The starting design is a 68-residue minibinder set against a largely helical face of an Actinomycetota histidine kinase, possibly just one domain of it. All structures and outcomes here are computed predictions, plausible but untested.

Target: MSSSPAVSVLVVDDQRPFRLAVRAVLRRAAGFVLAGEAETGEDALTAAARLRPDLVLMDVNLPGINGVVAGSRIQQDAPGTVVVLCSTYVRTDLPAAVADSGLDYLCKEDLAPSVLRDIWRRHGPDGPPDAPAPAPAPA

Starting binder: MSRRERRRIERLKRRYRRRLERIAREKGFTVLPLGDAVFLVGPTDDPDGVIEIEYADPEFERRVERLA

Predicted structure:
Amino acid sequence: MSSSPAVSVLVVDDQRPFRLAVRAVLRRAAGFVLAGEAETGEDALTAAARLRPDLVLMDVNLPGINGVVAGSRIQQDAPGTVVVLCSTYVRTDLPAAVADSGLDYLCKEDLAPSVLRDIWRRHGPDGPPDAPAPAPAPA
Amino acid sequence: MSRRERRRIERLKRRYRRRLERIAREKGFTVLPLGDAVFLVGPTDDPDGVIEIEYADPEFERRVERLA
Repeated sequence: MSSSPAVSVLVVDDQRPFRLAVRAVLRRAAGFVLAGEAETGEDALTAAARLRPDLVLMDVNLPGINGVVAGSRIQQDAPGTVVVLCSTYVRTDLPAAVADSGLDYLCKEDLAPSVLRDIWRRHGPDGPPDAPAPAPAPA
Repeated sequence: MSRRERRRIERLKRRYRRRLERIAREKGFTVLPLGDAVFLVGPTDDPDGVIEIEYADPEFERRVERLA
């Protein structure tokens, strides 16, 4: 079982209570560290460029440009960054823009250390052992 | 998280939802039930402003009642 370097996380949400809860979840999530926070889609773009996080938790409903737009731009600009859209919608009720984005999705009420590990395992450089690992995308 | 653990957590979330919402309203907290814990956030006399109670904590029920 190989060890992994810490996964750096950018959390993007305009609600301070959620950002504080994410900070607490990350303290219990071995292998994950908080790299930074942003409150708008525009600030998320700036923060992602500066911090180069491994994982972005992106609220869908942000002031300014929405999380789908911001998340898609981050993924396009940094294909190695895992972007996960977050909202309170259950998966069966997702707006079409979210469902069609190609980004992963997390219902906020499901957030937990085990869920972060599952997300990273699906998308990170150590992908599932039974599938051929895709070559990392050129930066 | 296993399916069995998720089902147990969902039952606890439903059982305590109204109780926690009442406490949050009365004390001025925002309640955030997340995957394995419930968080109560601000208003704060406390610099961190976060109370975290894991659903798996054997003291979960008592800790919720002490918030009231």

The binder's strands lay T30, L32, F39 and V41 across target P17, L20, A21, A24 and V25. Binder D36, E52 and E54 form salt bridges with target R28, while binder G35 makes backbone hydrogen bonds to target E109 and L111. Each candidate is compared with the baseline, the best design so far.

## E10R and F39L

Q: Binder E10 has no lasting target contact, while F39 covers target A21, A24 and V25. What do E10R and F39L do?

A: The modelled interface deteriorates sharply. L39 loses target V25 and the binder shifts. Leucine may be too small for this patch, though E10R could contribute.

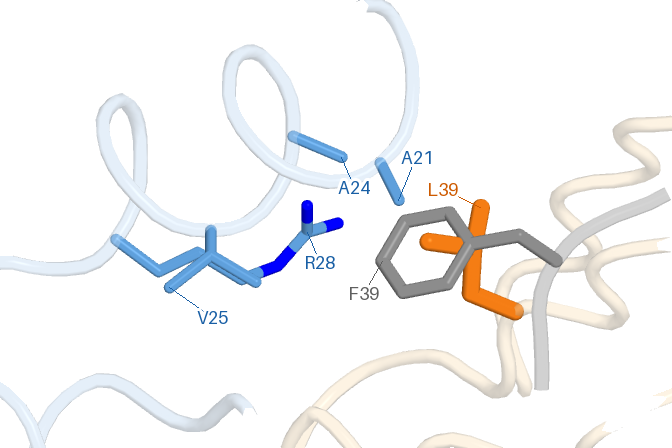
F39L beside target A21, A24, V25 and R28, with the old side chain gray, the new one orange and target residues blue. Each close-up shows one of several predicted models, with close polar atoms joined by dashes; some don't hold up in repeat predictions, and the text doesn't count them.

## P33F and A68D

Q: Binder P33 grazes target E109, and A68 makes no stable contact. How do P33F and A68D fare?

A: Predicted binding is stronger, and both mutations enter the baseline. F33 only brushes target K108 and E109, and D68 stays free, so contacts do not explain the gain.

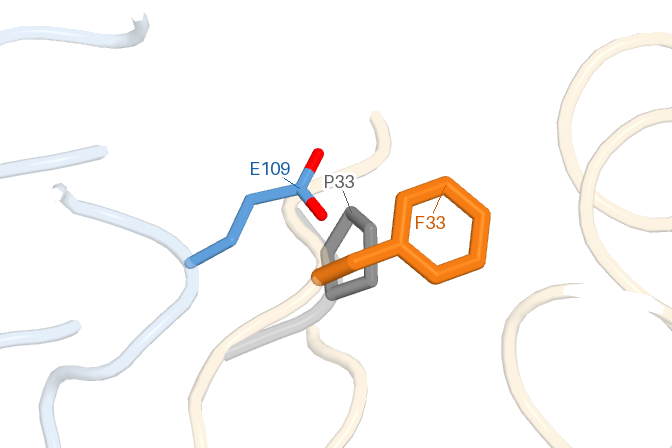
P33F near target E109.

## L34I

Q: Binder loop residue L34 lightly touches target A21, V25, K108, E109 and L111. What does L34I change?

A: It scores below the baseline. I34 rests against target F18 and L111, but binder D36 loses target R28 and A112. Branching beside the backbone may distort the loop.

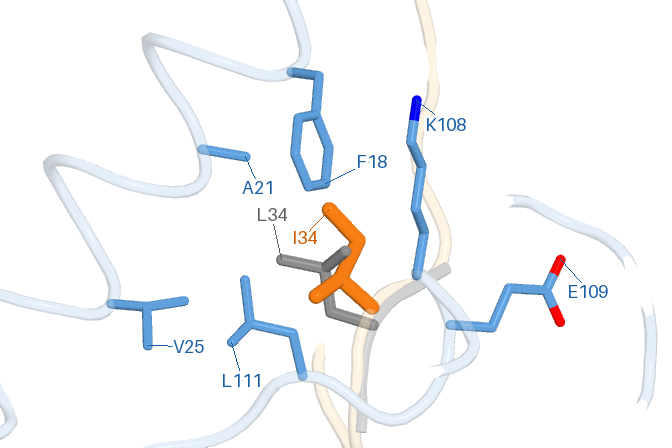
L34I among target F18, A21, V25, K108, E109 and L111.

## A37H and E52G

Q: Binder A37 skims target R28, and E52 forms a salt bridge with it. What follows from A37H and E52G?

A: Predicted binding is far weaker, with no reliable placement of the binder. Glycine removes a charge partner and may loosen the strand, while histidine may crowd R28.

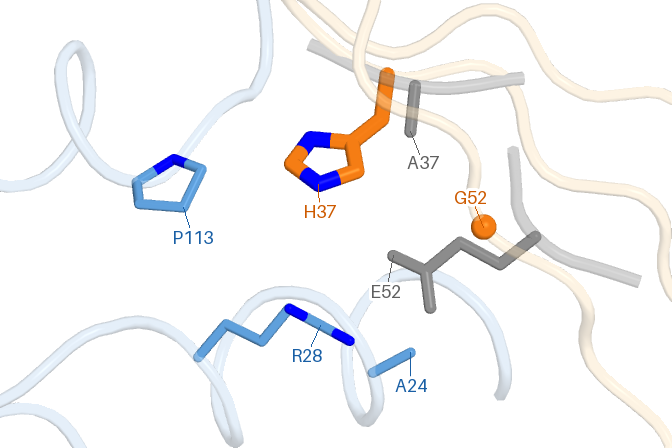
E52G and A37H near target A24, R28 and P113.

## L32W and V50W

Q: Binder L32 lies against target P17 and F18, and V50 grazes L20. How does the interface respond to L32W and V50W?

A: It deteriorates greatly in the model, and the binder's position becomes uncertain. One or both tryptophans may be too bulky.

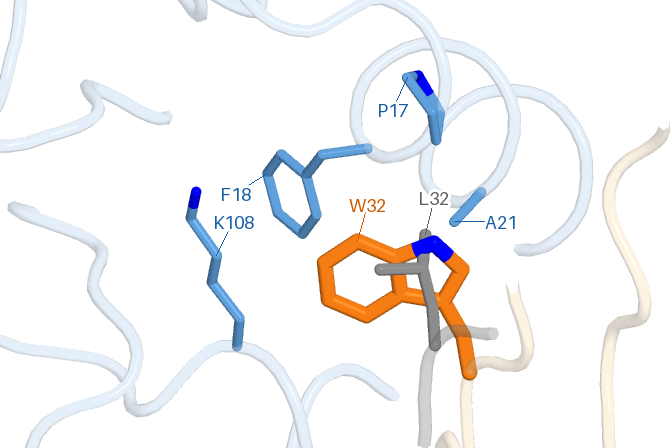
L32W near target P17, F18, A21 and K108.

## L34H and D36Q

Q: Binder L34 makes light, largely hydrophobic contacts, while D36 pairs with target R28 and touches A112. What about L34H and D36Q?

A: The candidate scores far below the baseline and finds no convincing position. Losing both a nonpolar side chain and a negative charge may unseat the loop.

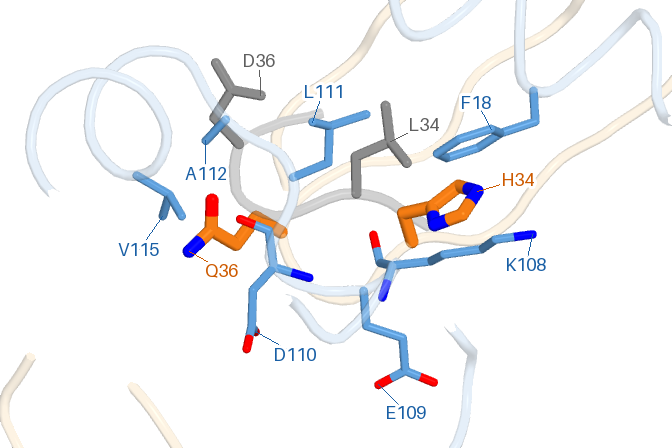
L34H and D36Q near target F18, K108, E109, L111 and A112.

## K13R

Q: Binder K13, in the first helix, hydrogen-bonds to the backbone of target E109. What does K13R do?

A: Predicted binding is essentially unchanged, so K13 stays. Arginine makes the same bond, suggesting either long, positive side chain can serve.

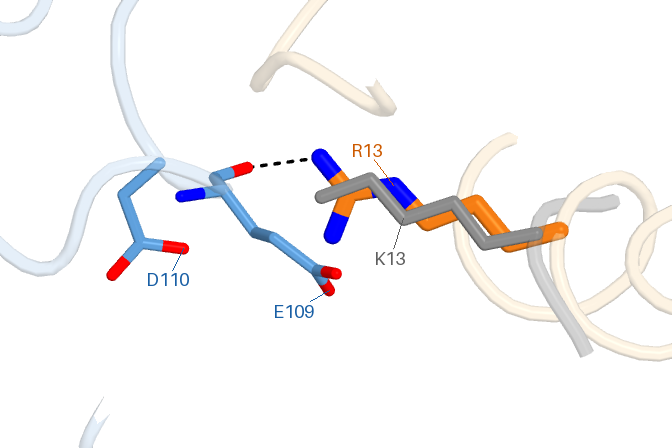
K13R beside target E109 and D110.

## K13N and F39V

Q: Binder K13 reaches target E109, and F39 covers A21 and A24. How do K13N and F39V compare?

A: They score far below the baseline. The binder sits differently, with N13 out of contact and V39 just grazing target A24. This again suggests that position 39 needs size, although K13N may share responsibility.

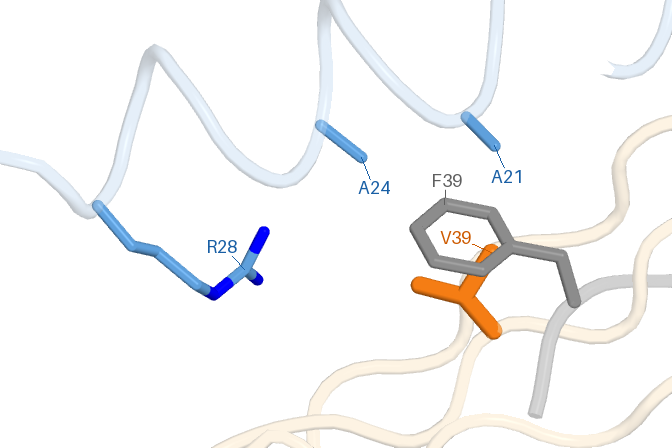
F39V opposite target A21, A24 and R28.

## R17T and V50S

Q: Binder R17 forms a salt bridge with target E109, and V50 brushes L20. What happens with R17T and V50S?

A: Predicted binding weakens. Neither new residue keeps hold of the target, probably because threonine is short and uncharged and serine offers leucine little nonpolar surface.

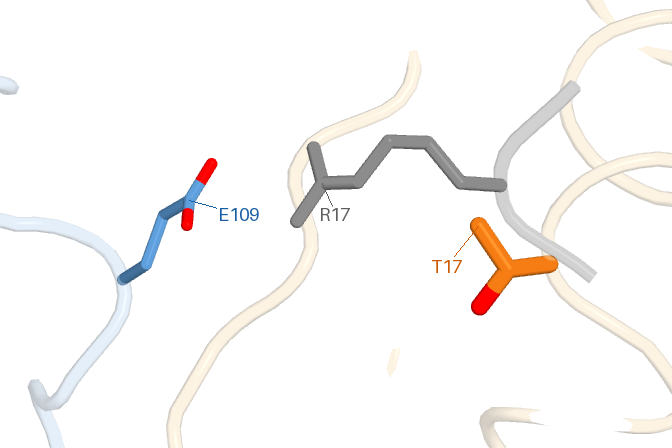
R17T near target E109.

## F39Y

Q: Binder F39 rests against target A21 and A24. What does F39Y bring?

A: The modelled interface improves, and Y39 joins the baseline. It covers target A21, A24 and V25 and hydrogen-bonds to R28. Tyrosine apparently suits a hydrophobic patch with a charged rim, adding a hydroxyl while keeping the ring.

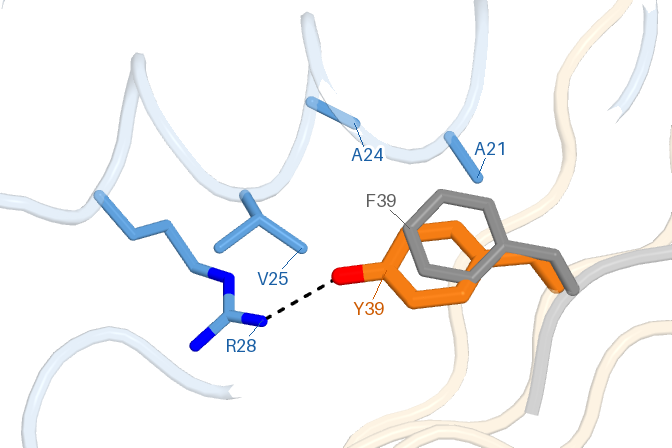
F39Y against target A21, A24, V25 and R28.

## D36H and T44I

Q: Binder D36 meets target R28 and A112, and T44 has a backbone hydrogen bond with R16. Where do D36H and T44I land?

A: Below the baseline. H36 touches target A112 and P113, and I44 leans on R16, but the D36 salt bridge is gone. Binder Y39 and D45 also lose their bonds to target R28 and R16, respectively. The added packing probably cannot replace these polar links.

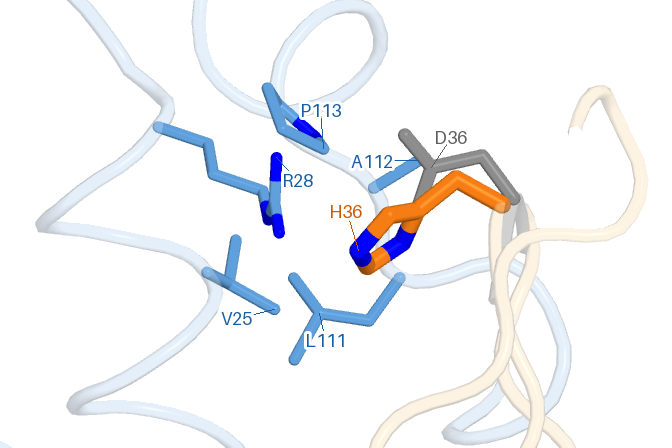
D36H near target V25, R28, L111, A112 and P113.

## K27R and T44D

Q: Binder K27 has no regular target partner, while T44 bonds to target R16. What comes of K27R and T44D?

A: The modelled interface holds level, and neither mutation is kept. D44 gains a salt bridge with target R16 as binder D45 loses its own, apparently an even trade. Binder R27 remains unengaged.

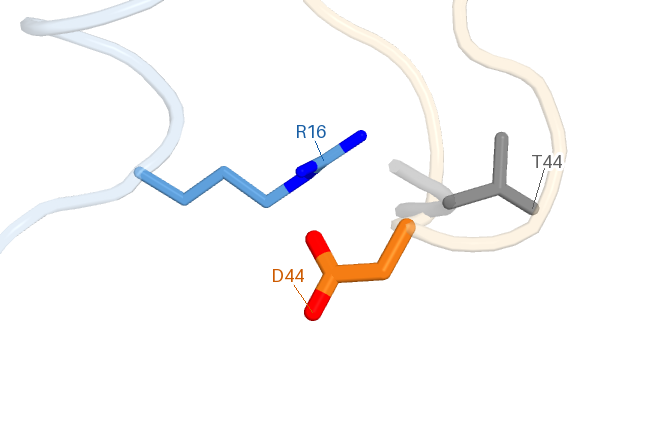
T44D beside target R16.

## G42P and A56L

Q: Binder G42 has a backbone hydrogen bond with target R16, and A56 makes no lasting contact. What do G42P and A56L do?

A: The candidate scores above the baseline and replaces it. Neither new residue engages the target, and binder K13 and R17 lose their bonds to target E109, so contacts do not explain this. Proline might stiffen the loop, but its effect cannot be separated from A56L.

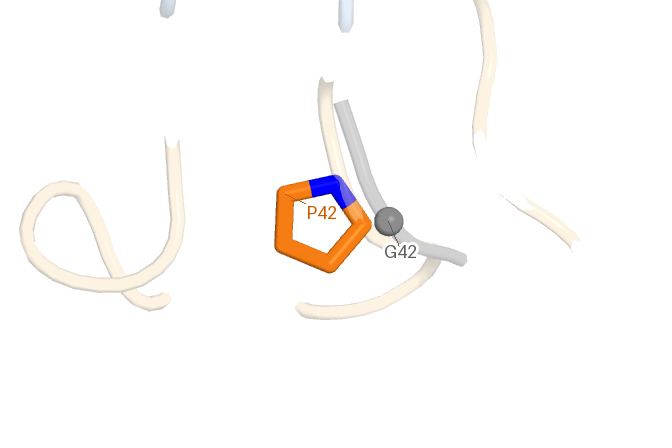
G42P, with no target residue close enough to be drawn.

## L32Y and F33R

Q: Binder L32 sits against target P17, and F33 skims E109. How do L32Y and F33R fare?

A: Predicted binding is much weaker. Y32 touches target P17, F18 and A21 and bonds to the F18 backbone, yet binder D36 loses A112 and Y39 loses A21. A large ring at 32 may displace neighbouring contacts, though F33R could also matter.

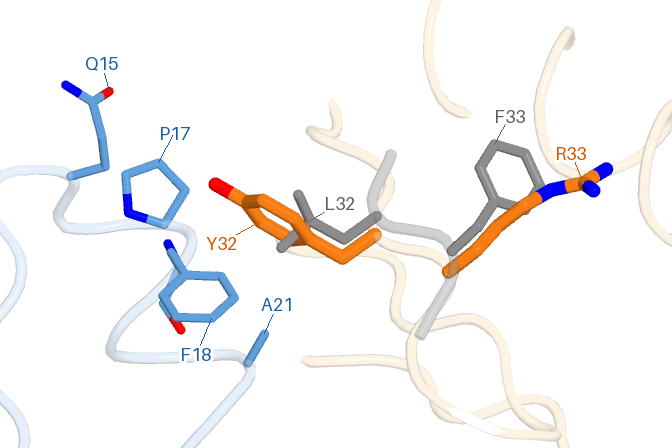
L32Y and F33R near target Q15, P17, F18 and A21.

## E54I

Q: Binder E54 lies alongside target R28 and forms a salt bridge with it. What is the effect of E54I?

A: It scores about the same, so E54 stays. I54 still touches R28, and binder K13 and R17 regain target E109. This salt bridge seems dispensable, perhaps because other acids remain nearby.

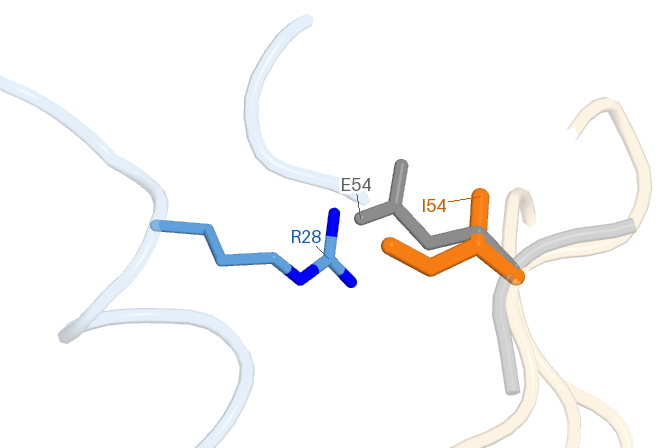
E54I beside target R28.

## D36I and D45K

Q: Binder D36 and D45 form salt bridges with target R28 and R16, respectively. What follows from D36I and D45K?

A: The modelled interface deteriorates severely. I36 touches target P113, K45 only grazes R16, and binder Y39 loses its hydrogen bond. The likely cause is losing both salt bridges while placing a positive charge beside arginine.

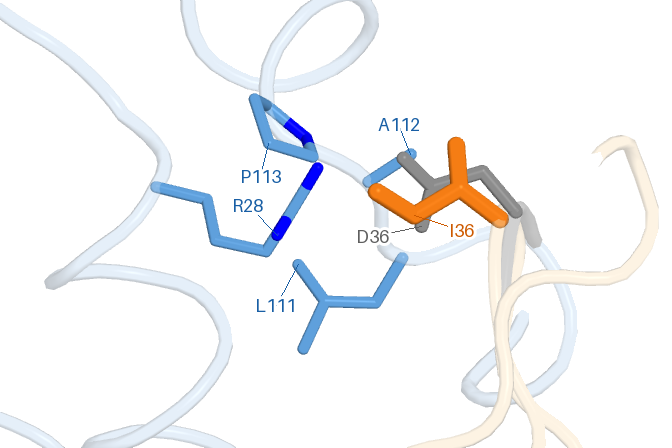
D36I near target R28, L111, A112 and P113.

## What this target wants

The best design carries P33F, F39Y, G42P, A56L and A68D. It scores far above the start, with a confidently predicted interface.

Final binder: MSRRERRRIERLKRRYRRRLERIAREKGFTVLFLGDAVYLVPPTDDPDGVIEIEYLDPEFERRVERLD

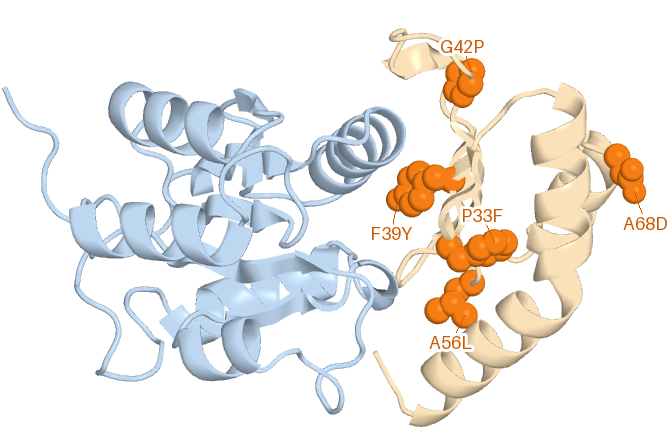
The final complex, with the target pale blue, the binder pale orange and side chains that differ from the start as orange spheres.

The predictions favor a hydrophobic core with acidic edges. Binder T30, L32 and V41 cover target P17 and L20 with modestly sized side chains. Tyrosine at binder position 39, the only gain traced to a single mutation, spans target A21, A24 and V25 and bonds to R28. Binder D36 and E52 pair with target R28, and D45 with R16, while position 54 tolerates isoleucine. Binder G35 holds the backbone of target E109 and L111, with leucine preferred beside it at 34.

The predictions argue against isoleucine at binder position 34 and, on evidence from paired mutations only, against large rings at 32, smaller aliphatic residues at 39, and removing the acids at 36, 45 or 52.